Mutational analysis of a minibinder against a cowpea GTE12-like transcription factor

The starting design is a helical minibinder of 68 residues that has no well-defined position on its target, a GTE12-like transcription factor from Vigna unguiculata (the sequence may represent a single domain). All structures and outcomes below are computational predictions, not experimental measurements.

Target: MSQKEWKKREKKRKVEDATRMDNCKRMQCWMMMKRLMVGRYAWVFKKNDLNKKIMSLRDIELKLKRLEYSKVDDFADDMRKVFSYPLGYPSKSEVHRIAREISQSFEFKWKTTKNKWILEKQNL

Starting design: MLTKEEILEVLRENPENVKKIFGPDVDLEELAEFTVDEFKEFFKNPESIGGKAKEPAKELFEKLKKAQ

Backbone model:
């Protein structure tokens, strides 16, 4: 195995280790989701609760409680599913505008949070 | 049942301990939106909380129970 290949595998392993779900990360994910459930725009996501075929914030909360996320990105994927429903509204609608702002805010927070977890694992 | 303000008072008694559990950027007011029952779910298996967070988590949970 070349030195270049070894470094690539080690970096991938460190990222995988740093982004494995644990109870502290699970609570941080829960806080991100809870903010939307109790926030001023919670009404945007209420229709997700009424349709069992659509991922809802309640579905995510139950999965967090049941330890059903092994990787932190699985949580983010479910959050993106939740956002996809109101993002399907007409682009000039208030629902779509709010969903776009929330989705963008989430992606920024998610990127920042993941970078912190990776840096913490590297002791930096 | 504890109010948000009562939970916040418990969290503020040792904010560095709370940061060890939830990260250095935790917002205590936001964290106080959780009820004691929701904290119970988080701490249901405190032995599964590893590393530096283990003892701080046990201490926080005991404080929340005693304040109840």
């Amino acid at each position: 195995m070349s030195q270049k290949e070894w470094k690539k595998r080690e970096k991938k392993r460190k990222v995988e280790d740093a982004t494995r779900m644990d109870n502290c990360k699970r609570m941080q994910c829960w806080m991100m989701m809870k903010r939307l459930m109790v926030g001023r725009y919670a009404w945007v996501f209420k229709k997700n609760d009424l349709n069992k075929k659509i991922m809802s914030l309640r579905d995510i909360e139950l999965k967090l409680k049941r330890l059903e996320y092994s990787k932190v990105d699985d949580f983010a994927d479910d959050m993106r599913k939740v956002f996809s429903y109101p993002l399907g509204y007409p682009s000039k609608s208030e629902v779509h505008r709010i969903a776009r702002e929330i989705s963008q805010s989430f992606e920024f927070k998610w990127k920042t949070t993941k970078n912190k977890w990776i840096l913490e694992k590297q002791n930096l | 049942m504890l109010t948000k303000e009562e939970i916040l008072e418990v969290l503020r008694e040792n904010p560095e301990n709370v940061k060890k559990i939830f990260g250095p950027d935790v917002d205590l007011e936001e964290l106080a939106e959780f009820t004691v029952d929701e904290f119970k779910e988080f701490f249901k298996n405190p032995e599964s909380i590893g590393g530096k967070a283990k003892e701080p988590a046990k201490e926080l949970f005991e404080k929340l129970k005693k304040a109840q």

Each design is built on and compared with the baseline, the best design up to that point. Residues belong to the binder unless identified as the target's.

1. Ile21Val/Phe22Tyr/Glu38Asp shortens one side chain and adds a hydroxyl to another in helix 2, and shortens an acid in helix 4. None has defined contacts beforehand. Computed against the baseline, the combination is negative for binding. The binder remains unplaced, so no contact explains the decline.

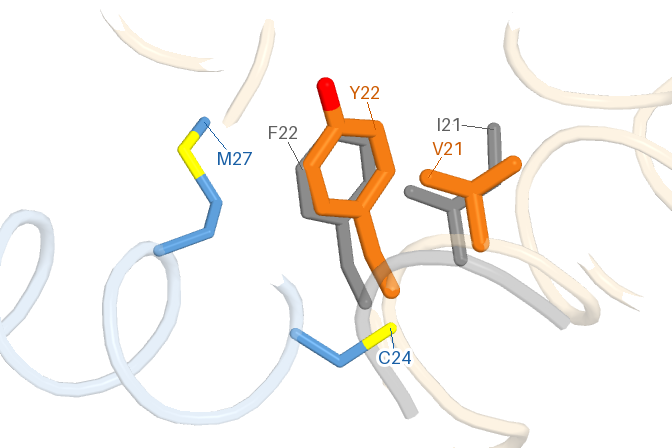
Phe22Tyr and Ile21Val near target Cys24 and Met27, with old side chains gray, new ones orange and target residues blue. In every panel, a dashed line is a polar contact in that particular model; the text counts only contacts that most of the models share.

2. Leu31Glu replaces a helix 3 hydrophobe, which has no assignable contacts, with an acid. By the model's reckoning, the variant is a weaker binder than the baseline. Again no reliable pose emerges to suggest a cause, and the starting design is retained.

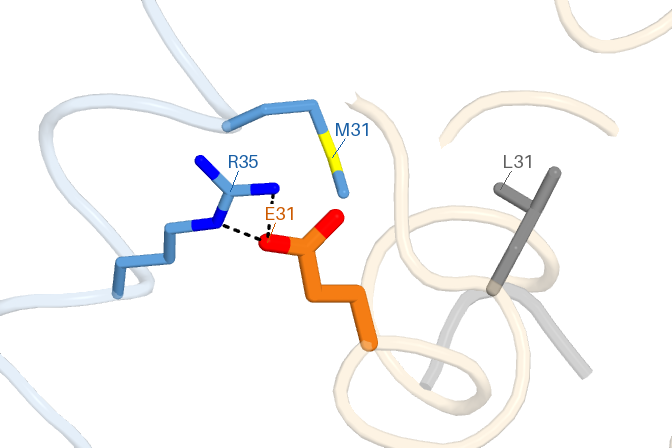
Leu31Glu with target Met31 and Arg35.

3. Phe42Met/Lys44Asp/Asn45Ser alters three helix 4 residues, none with an established partner. It greatly improves predicted binding and becomes the baseline. The binder now adopts a defined pose: Met42 packs against target Met27 and Trp30, Ser45 grazes target Lys65, and Asp44 makes no lasting contact. A flexible methionine plausibly suits this hydrophobic patch, although the three mutations are not separated.

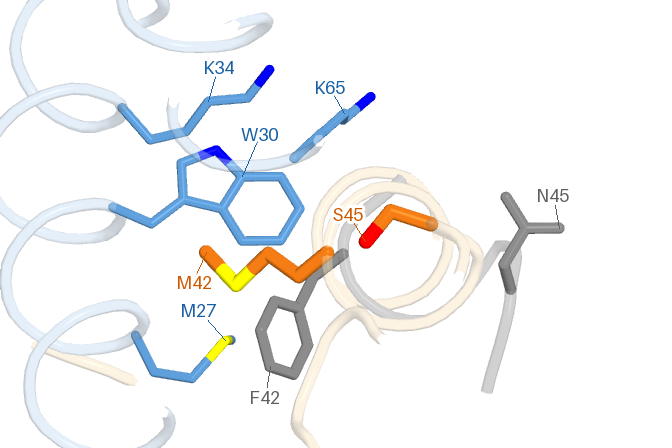
Phe42Met and Asn45Ser with target Met27, Trp30, Lys34 and Lys65.

4. Phe22Val/Met42Ile/Ser45Tyr changes two packing residues and a peripheral one. Phe22 lies against target Met27 and Met31, with a backbone hydrogen bond to target Gln28; Met42 meets target Met27 and Trp30, and Ser45 brushes target Lys65. One would expect this variant to bind much more weakly than the baseline. The pose is lost, perhaps because valine cannot cover the methionines as the ring does, though the other mutations may contribute.

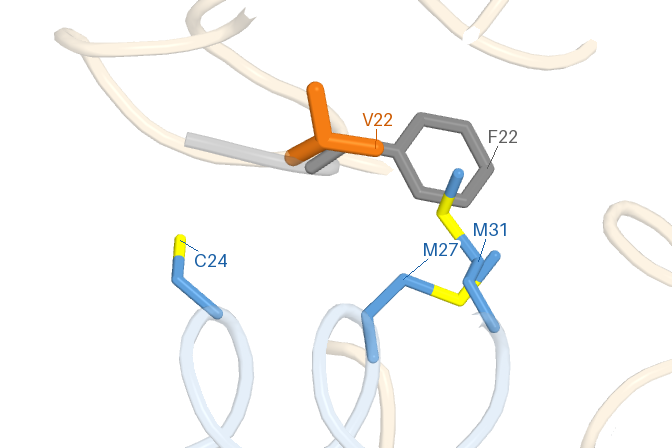
Phe22Val with target Cys24, Met27 and Met31.

5. Glu41Ala removes a helix 4 carboxylate that forms a salt bridge with target Lys34 while lying near the like-charged target Glu61. In silico, affinity declines sharply relative to the baseline. This mutation alone abolishes the defined pose, suggesting that attraction to nearby basic residues outweighs the local repulsion.

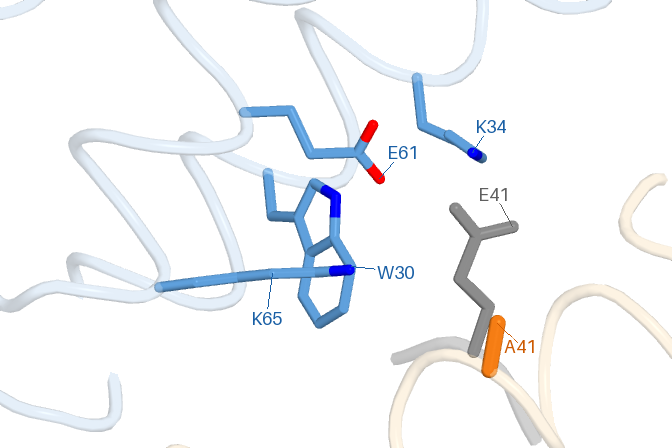
Glu41Ala with target Trp30, Lys34, Glu61 and Lys65.

6. Glu30Ala/Glu38Arg/Ser45Glu redistributes charge. Glu30, in helix 3, packs against target Met31 and Arg35 and pairs with target Arg35 and Lys109; Glu38 rests on target Val38, and Ser45 skims target Lys65. The computed effect on binding is strongly negative. No reliable pose remains. Removing salt bridges while adding an arginine opposite a lysine- and arginine-rich surface is a likely cause.

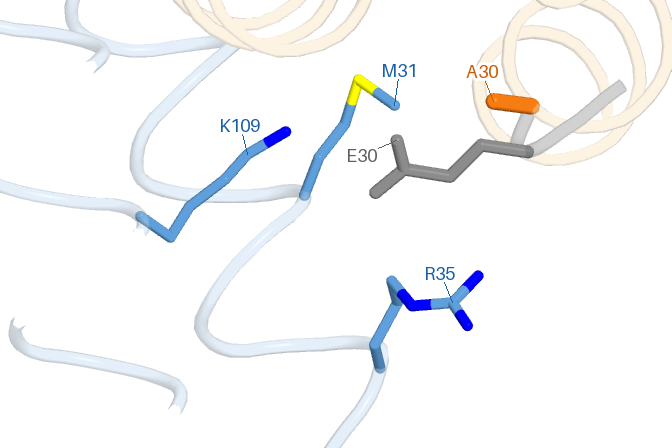
Glu30Ala with target Met31, Arg35 and Lys109.

7. Leu31Phe/Met42Trp/Glu47Asp introduces two aromatic rings and shortens an acid. Leu31 contacts target Met31, Met42 contacts target Met27 and Trp30, and Glu47 only grazes target Arg26 and Leu67. The model rates the variant a far weaker binder than the baseline. It has no dependable placement, possibly because the rings crowd the hydrophobic patch.

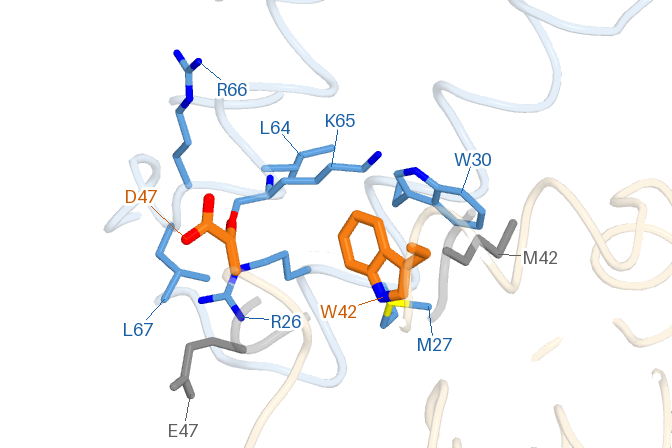
Met42Trp and Glu47Asp with target Arg26, Met27, Trp30, Leu64, Lys65 and Leu67.

8. Ile21Leu/Phe34Leu/Met42Phe exchanges three hydrophobes. Ile21 lightly touches target Cys24 and Met27, the loop residue Phe34 packs on target Met31, Lys34 and Arg35, and Met42 sits on target Met27 and Trp30. The combination weakens predicted binding. Leu21 remains marginal and Phe42 additionally reaches target Leu64 and Lys65, but Leu34 contacts only target Trp30 and Lys34. Reduced coverage at position 34 may account for the decline.

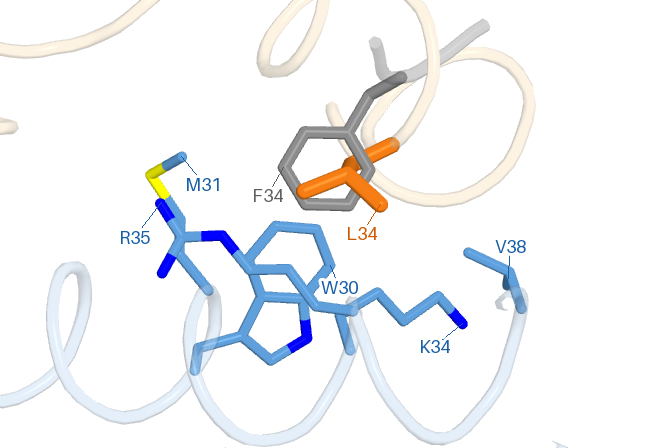
Phe34Leu with target Trp30, Met31, Lys34, Arg35 and Val38.

9. Met42Ile, on its own, places a branched side chain where methionine meets target Met27 and Trp30. This variant is expected to bind more tightly than the baseline, and replaces it. Ile42 keeps both contacts and adds target Leu64 and Lys65. Val26, Phe34 and Phe39 gain packing on target Met31, Val38 and Trp30, respectively, and this closer fit apparently outweighs the loss of Glu41's salt bridge to target Lys34. The result points to the other two mutations as the problem in design 4.

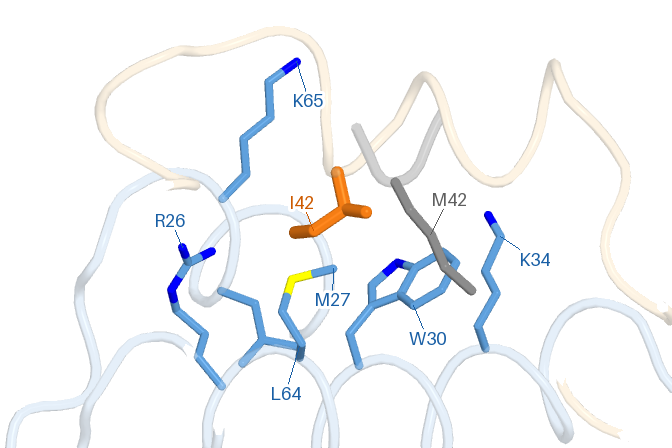
Met42Ile with target Met27, Trp30, Leu64 and Lys65.

10. Ile42Met/Pro46Val/Ala67Lys reverts the residue contacting target Met27, Trp30, Leu64 and Lys65, and changes two residues without steady contacts, in helices 4 and 5. Modelled affinity falls relative to the baseline. Val46 reaches target Met27, Lys67 stays unengaged, and Glu41 regains target Lys34. However, Met42 loses target Leu64 and Lys65, while Phe22, Phe34 and Phe39 all leave target Trp30, suggesting a looser hydrophobic core.

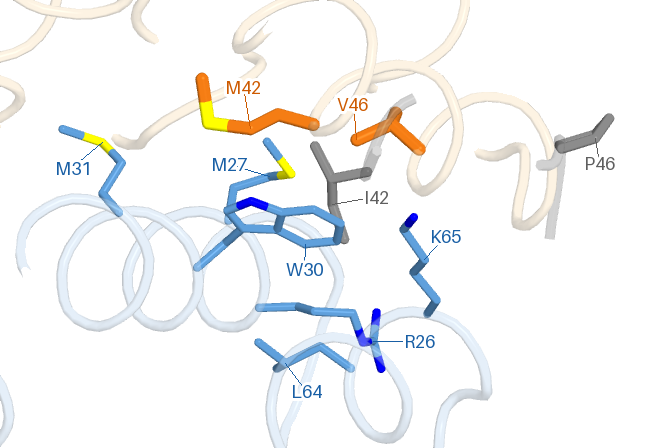
Ile42Met and Pro46Val with target Met27, Trp30, Leu64 and Lys65.

11. Ile49Trp/Gly50Ser modifies the loop after helix 4, where Ile49 grazes target Asn23 and Arg26 and the Gly50 backbone hydrogen-bonds to target Asn23. The pair is computed to be positive for binding and is carried forward. Trp49 packs on target Met27, and Ser50 preserves the hydrogen bond. The indole probably extends the hydrophobic contact and serine may restrain the loop, but neither is tested alone.

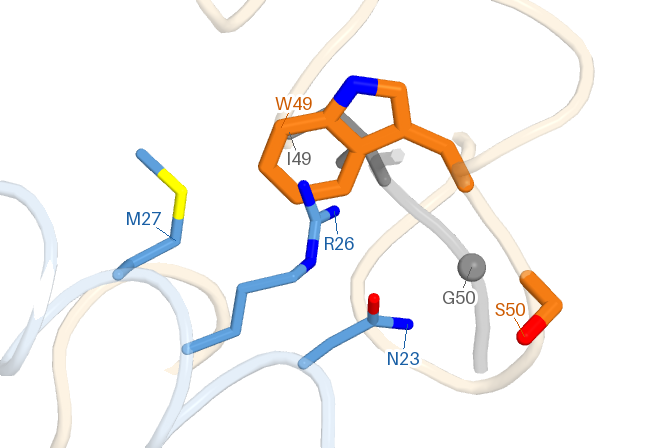
Ile49Trp and Gly50Ser with target Asn23, Arg26 and Met27.

12. Leu31Met/Glu38Tyr/Ile42Trp affects residues that contact target Met31 (Leu31), target Lys34 and Val38 (Glu38), and target Met27, Trp30, Leu64 and Lys65 (Ile42). According to the model, the variant binds far more weakly than the baseline. The pose disappears, as it does in design 7, which also carries Trp42. Tryptophan may be too large here, although it is always accompanied by other mutations.

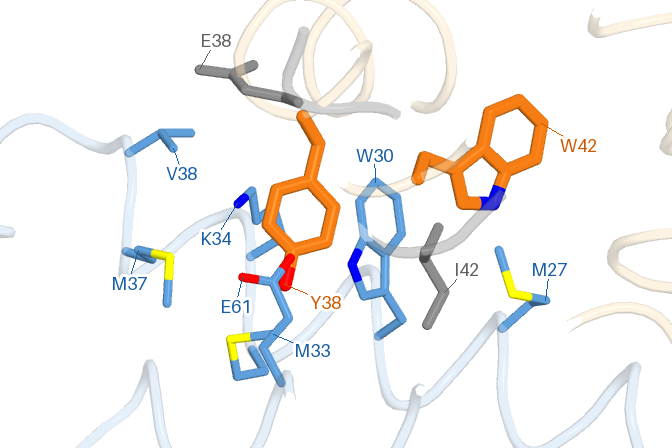
Ile42Trp and Glu38Tyr with target Met27, Trp30, Lys34, Val38 and Glu61.

13. Ile21Thr/Phe22His/Ile42Val makes two side chains more polar and trims a third. Ile21 skims target Asn23, Cys24 and Met27; Phe22 covers target Met27, Trp30 and Met31; Ile42 spans target Met27, Trp30, Leu64 and Lys65. These mutations greatly weaken predicted binding. No defined pose survives, consistent with a loss of nonpolar surface around target Met27, which all three original residues touch.

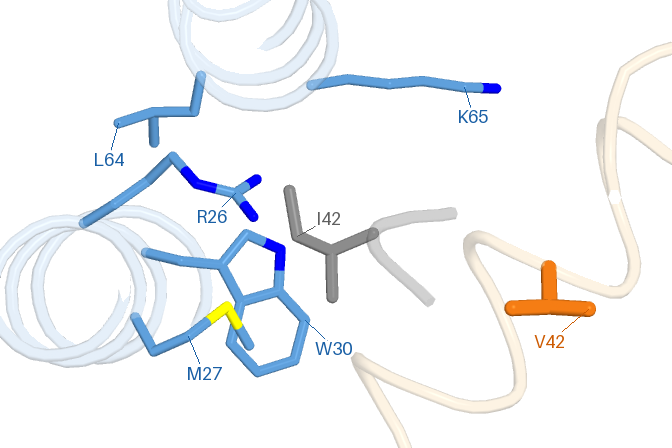
Ile42Val with target Met27, Trp30, Leu64 and Lys65.

14. Glu30Arg/Glu41Arg/Ser48Ala reverses two charges and removes a hydroxyl. Glu30 pairs with target Arg35, Glu41 now pairs with target Arg58 beside target Glu61, and Ser48 rests on target Leu67. One would expect much weaker binding than with the baseline. The binder can no longer be placed reliably, probably because both salt bridges give way to repulsion between arginines.

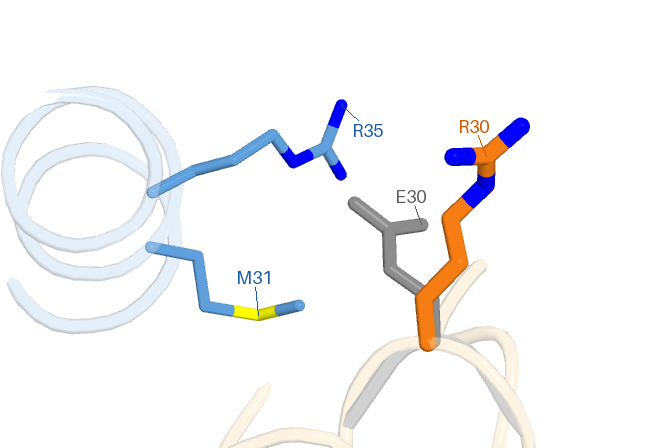
Glu30Arg with target Met31 and Arg35.

15. Phe34Leu/Ile42Met changes two broadly connected residues. Phe34 touches target Trp30, Met31, Lys34, Arg35 and Val38, and Ile42 touches target Met27, Trp30, Leu64 and Lys65. In silico, affinity drops far below the baseline. Leu34 retains only target Lys34, and Met42 only target Met27 and Trp30. Together with design 8, this suggests that leucine cannot replace the ring's broad surface, although the reversion may share responsibility.

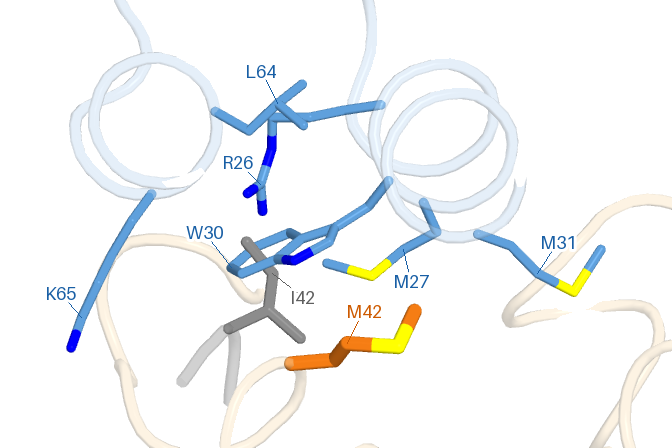
Ile42Met with target Met27, Trp30, Leu64 and Lys65.

16. Ile42Met/Phe43Leu combines the same reversion with a smaller neighbor; Phe43 makes only glancing contact with target Met27. The computed effect on binding is strongly negative. Leu43 has no steady contact, and Met42 again loses target Leu64 and Lys65. Farther away, Phe34 leaves target Arg35 and Val38, and Glu38 leaves target Val38. Phe43 may therefore support the binder's shape more than its direct contact implies.

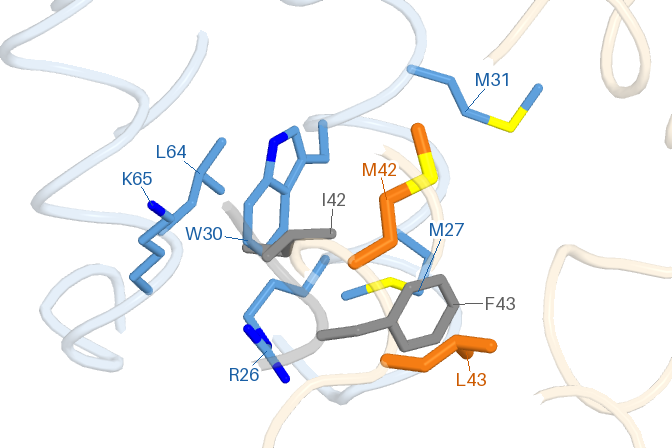
Ile42Met and Phe43Leu with target Met27, Trp30, Leu64 and Lys65.

17. Lys4Arg/Ile42Met/Pro46Val joins that reversion to mutations in helices 1 and 4 at residues without steady target contacts. By the model's reckoning, the variant is a stronger binder, and it becomes the baseline. Arg4 and Val46 remain unengaged, but Met42 keeps all of isoleucine's partners and adds target Arg26. Trp49 also gains target Arg26, and Asp25 packs on target Lys116. Design 10 shares two of these mutations, so their value appears to depend on context, whether the Trp49/Ser50 loop, Arg4 or the absence of Lys67.

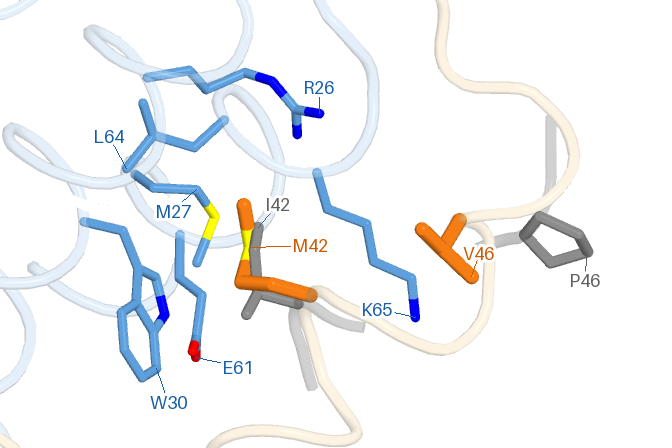
Ile42Met and Pro46Val with target Arg26, Met27, Trp30, Leu64 and Lys65.

18. Asp25Leu/Glu30Asp removes a loop acid paired with target Lys116 and shortens the acid paired with target Arg35. It greatly weakens predicted binding. The pose shifts: Leu25 packs on target Lys116, Trp117 and Glu120, and Asp30 pairs with target Lys109 instead. Despite some new contacts elsewhere, Ile21 loses target Met27 and Phe34 loses target Trp30 and Val38. The original salt bridges may hold the hydrophobic core in register.

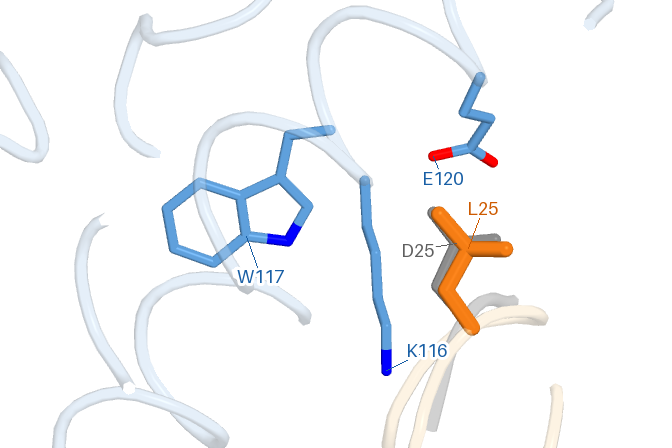
Asp25Leu with target Lys116, Trp117 and Glu120.

Design 17 is the best overall, with a confidently modelled interface and far better predicted binding than the start. Its accumulated mutations are Lys4Arg/Phe42Met/Lys44Asp/Asn45Ser/Pro46Val/Ile49Trp/Gly50Ser.

Final design: MLTREEILEVLRENPENVKKIFGPDVDLEELAEFTVDEFKEMFDSVESWSGKAKEPAKELFEKLKKAQ

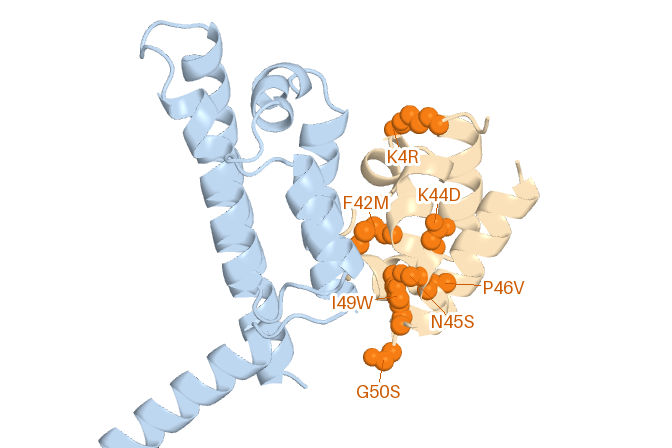
The final complex, with the target pale blue, the binder pale orange and side chains that differ from the start as orange spheres.

The predictions favor broad hydrophobic coverage of target Met27, Trp30 and Met31. Phe22 and Phe34 supply aromatic surfaces, supported by Ile21, Val26, Leu31, Phe39 and Phe43. Position 42 is best served by isoleucine or methionine, depending on context, when it also reaches target Leu64 and Lys65. The favored loop places Trp49 against target Asn23, Arg26 and Met27, with the Ser50 backbone hydrogen-bonded to target Asn23.

Around this core, the predictions favor acids facing the target's basic residues: Asp25 with target Lys116, Glu30 with target Arg35, and Glu41 with target Arg58 and Lys65, while Glu38 packs on target Lys34 and Val38. They argue against removing or reversing these charges, shrinking the phenylalanines or making them polar, and placing tryptophan or valine at position 42. Of these cautions, only the removal of Glu41 rests on an isolated mutation; the others are inferred from combinations.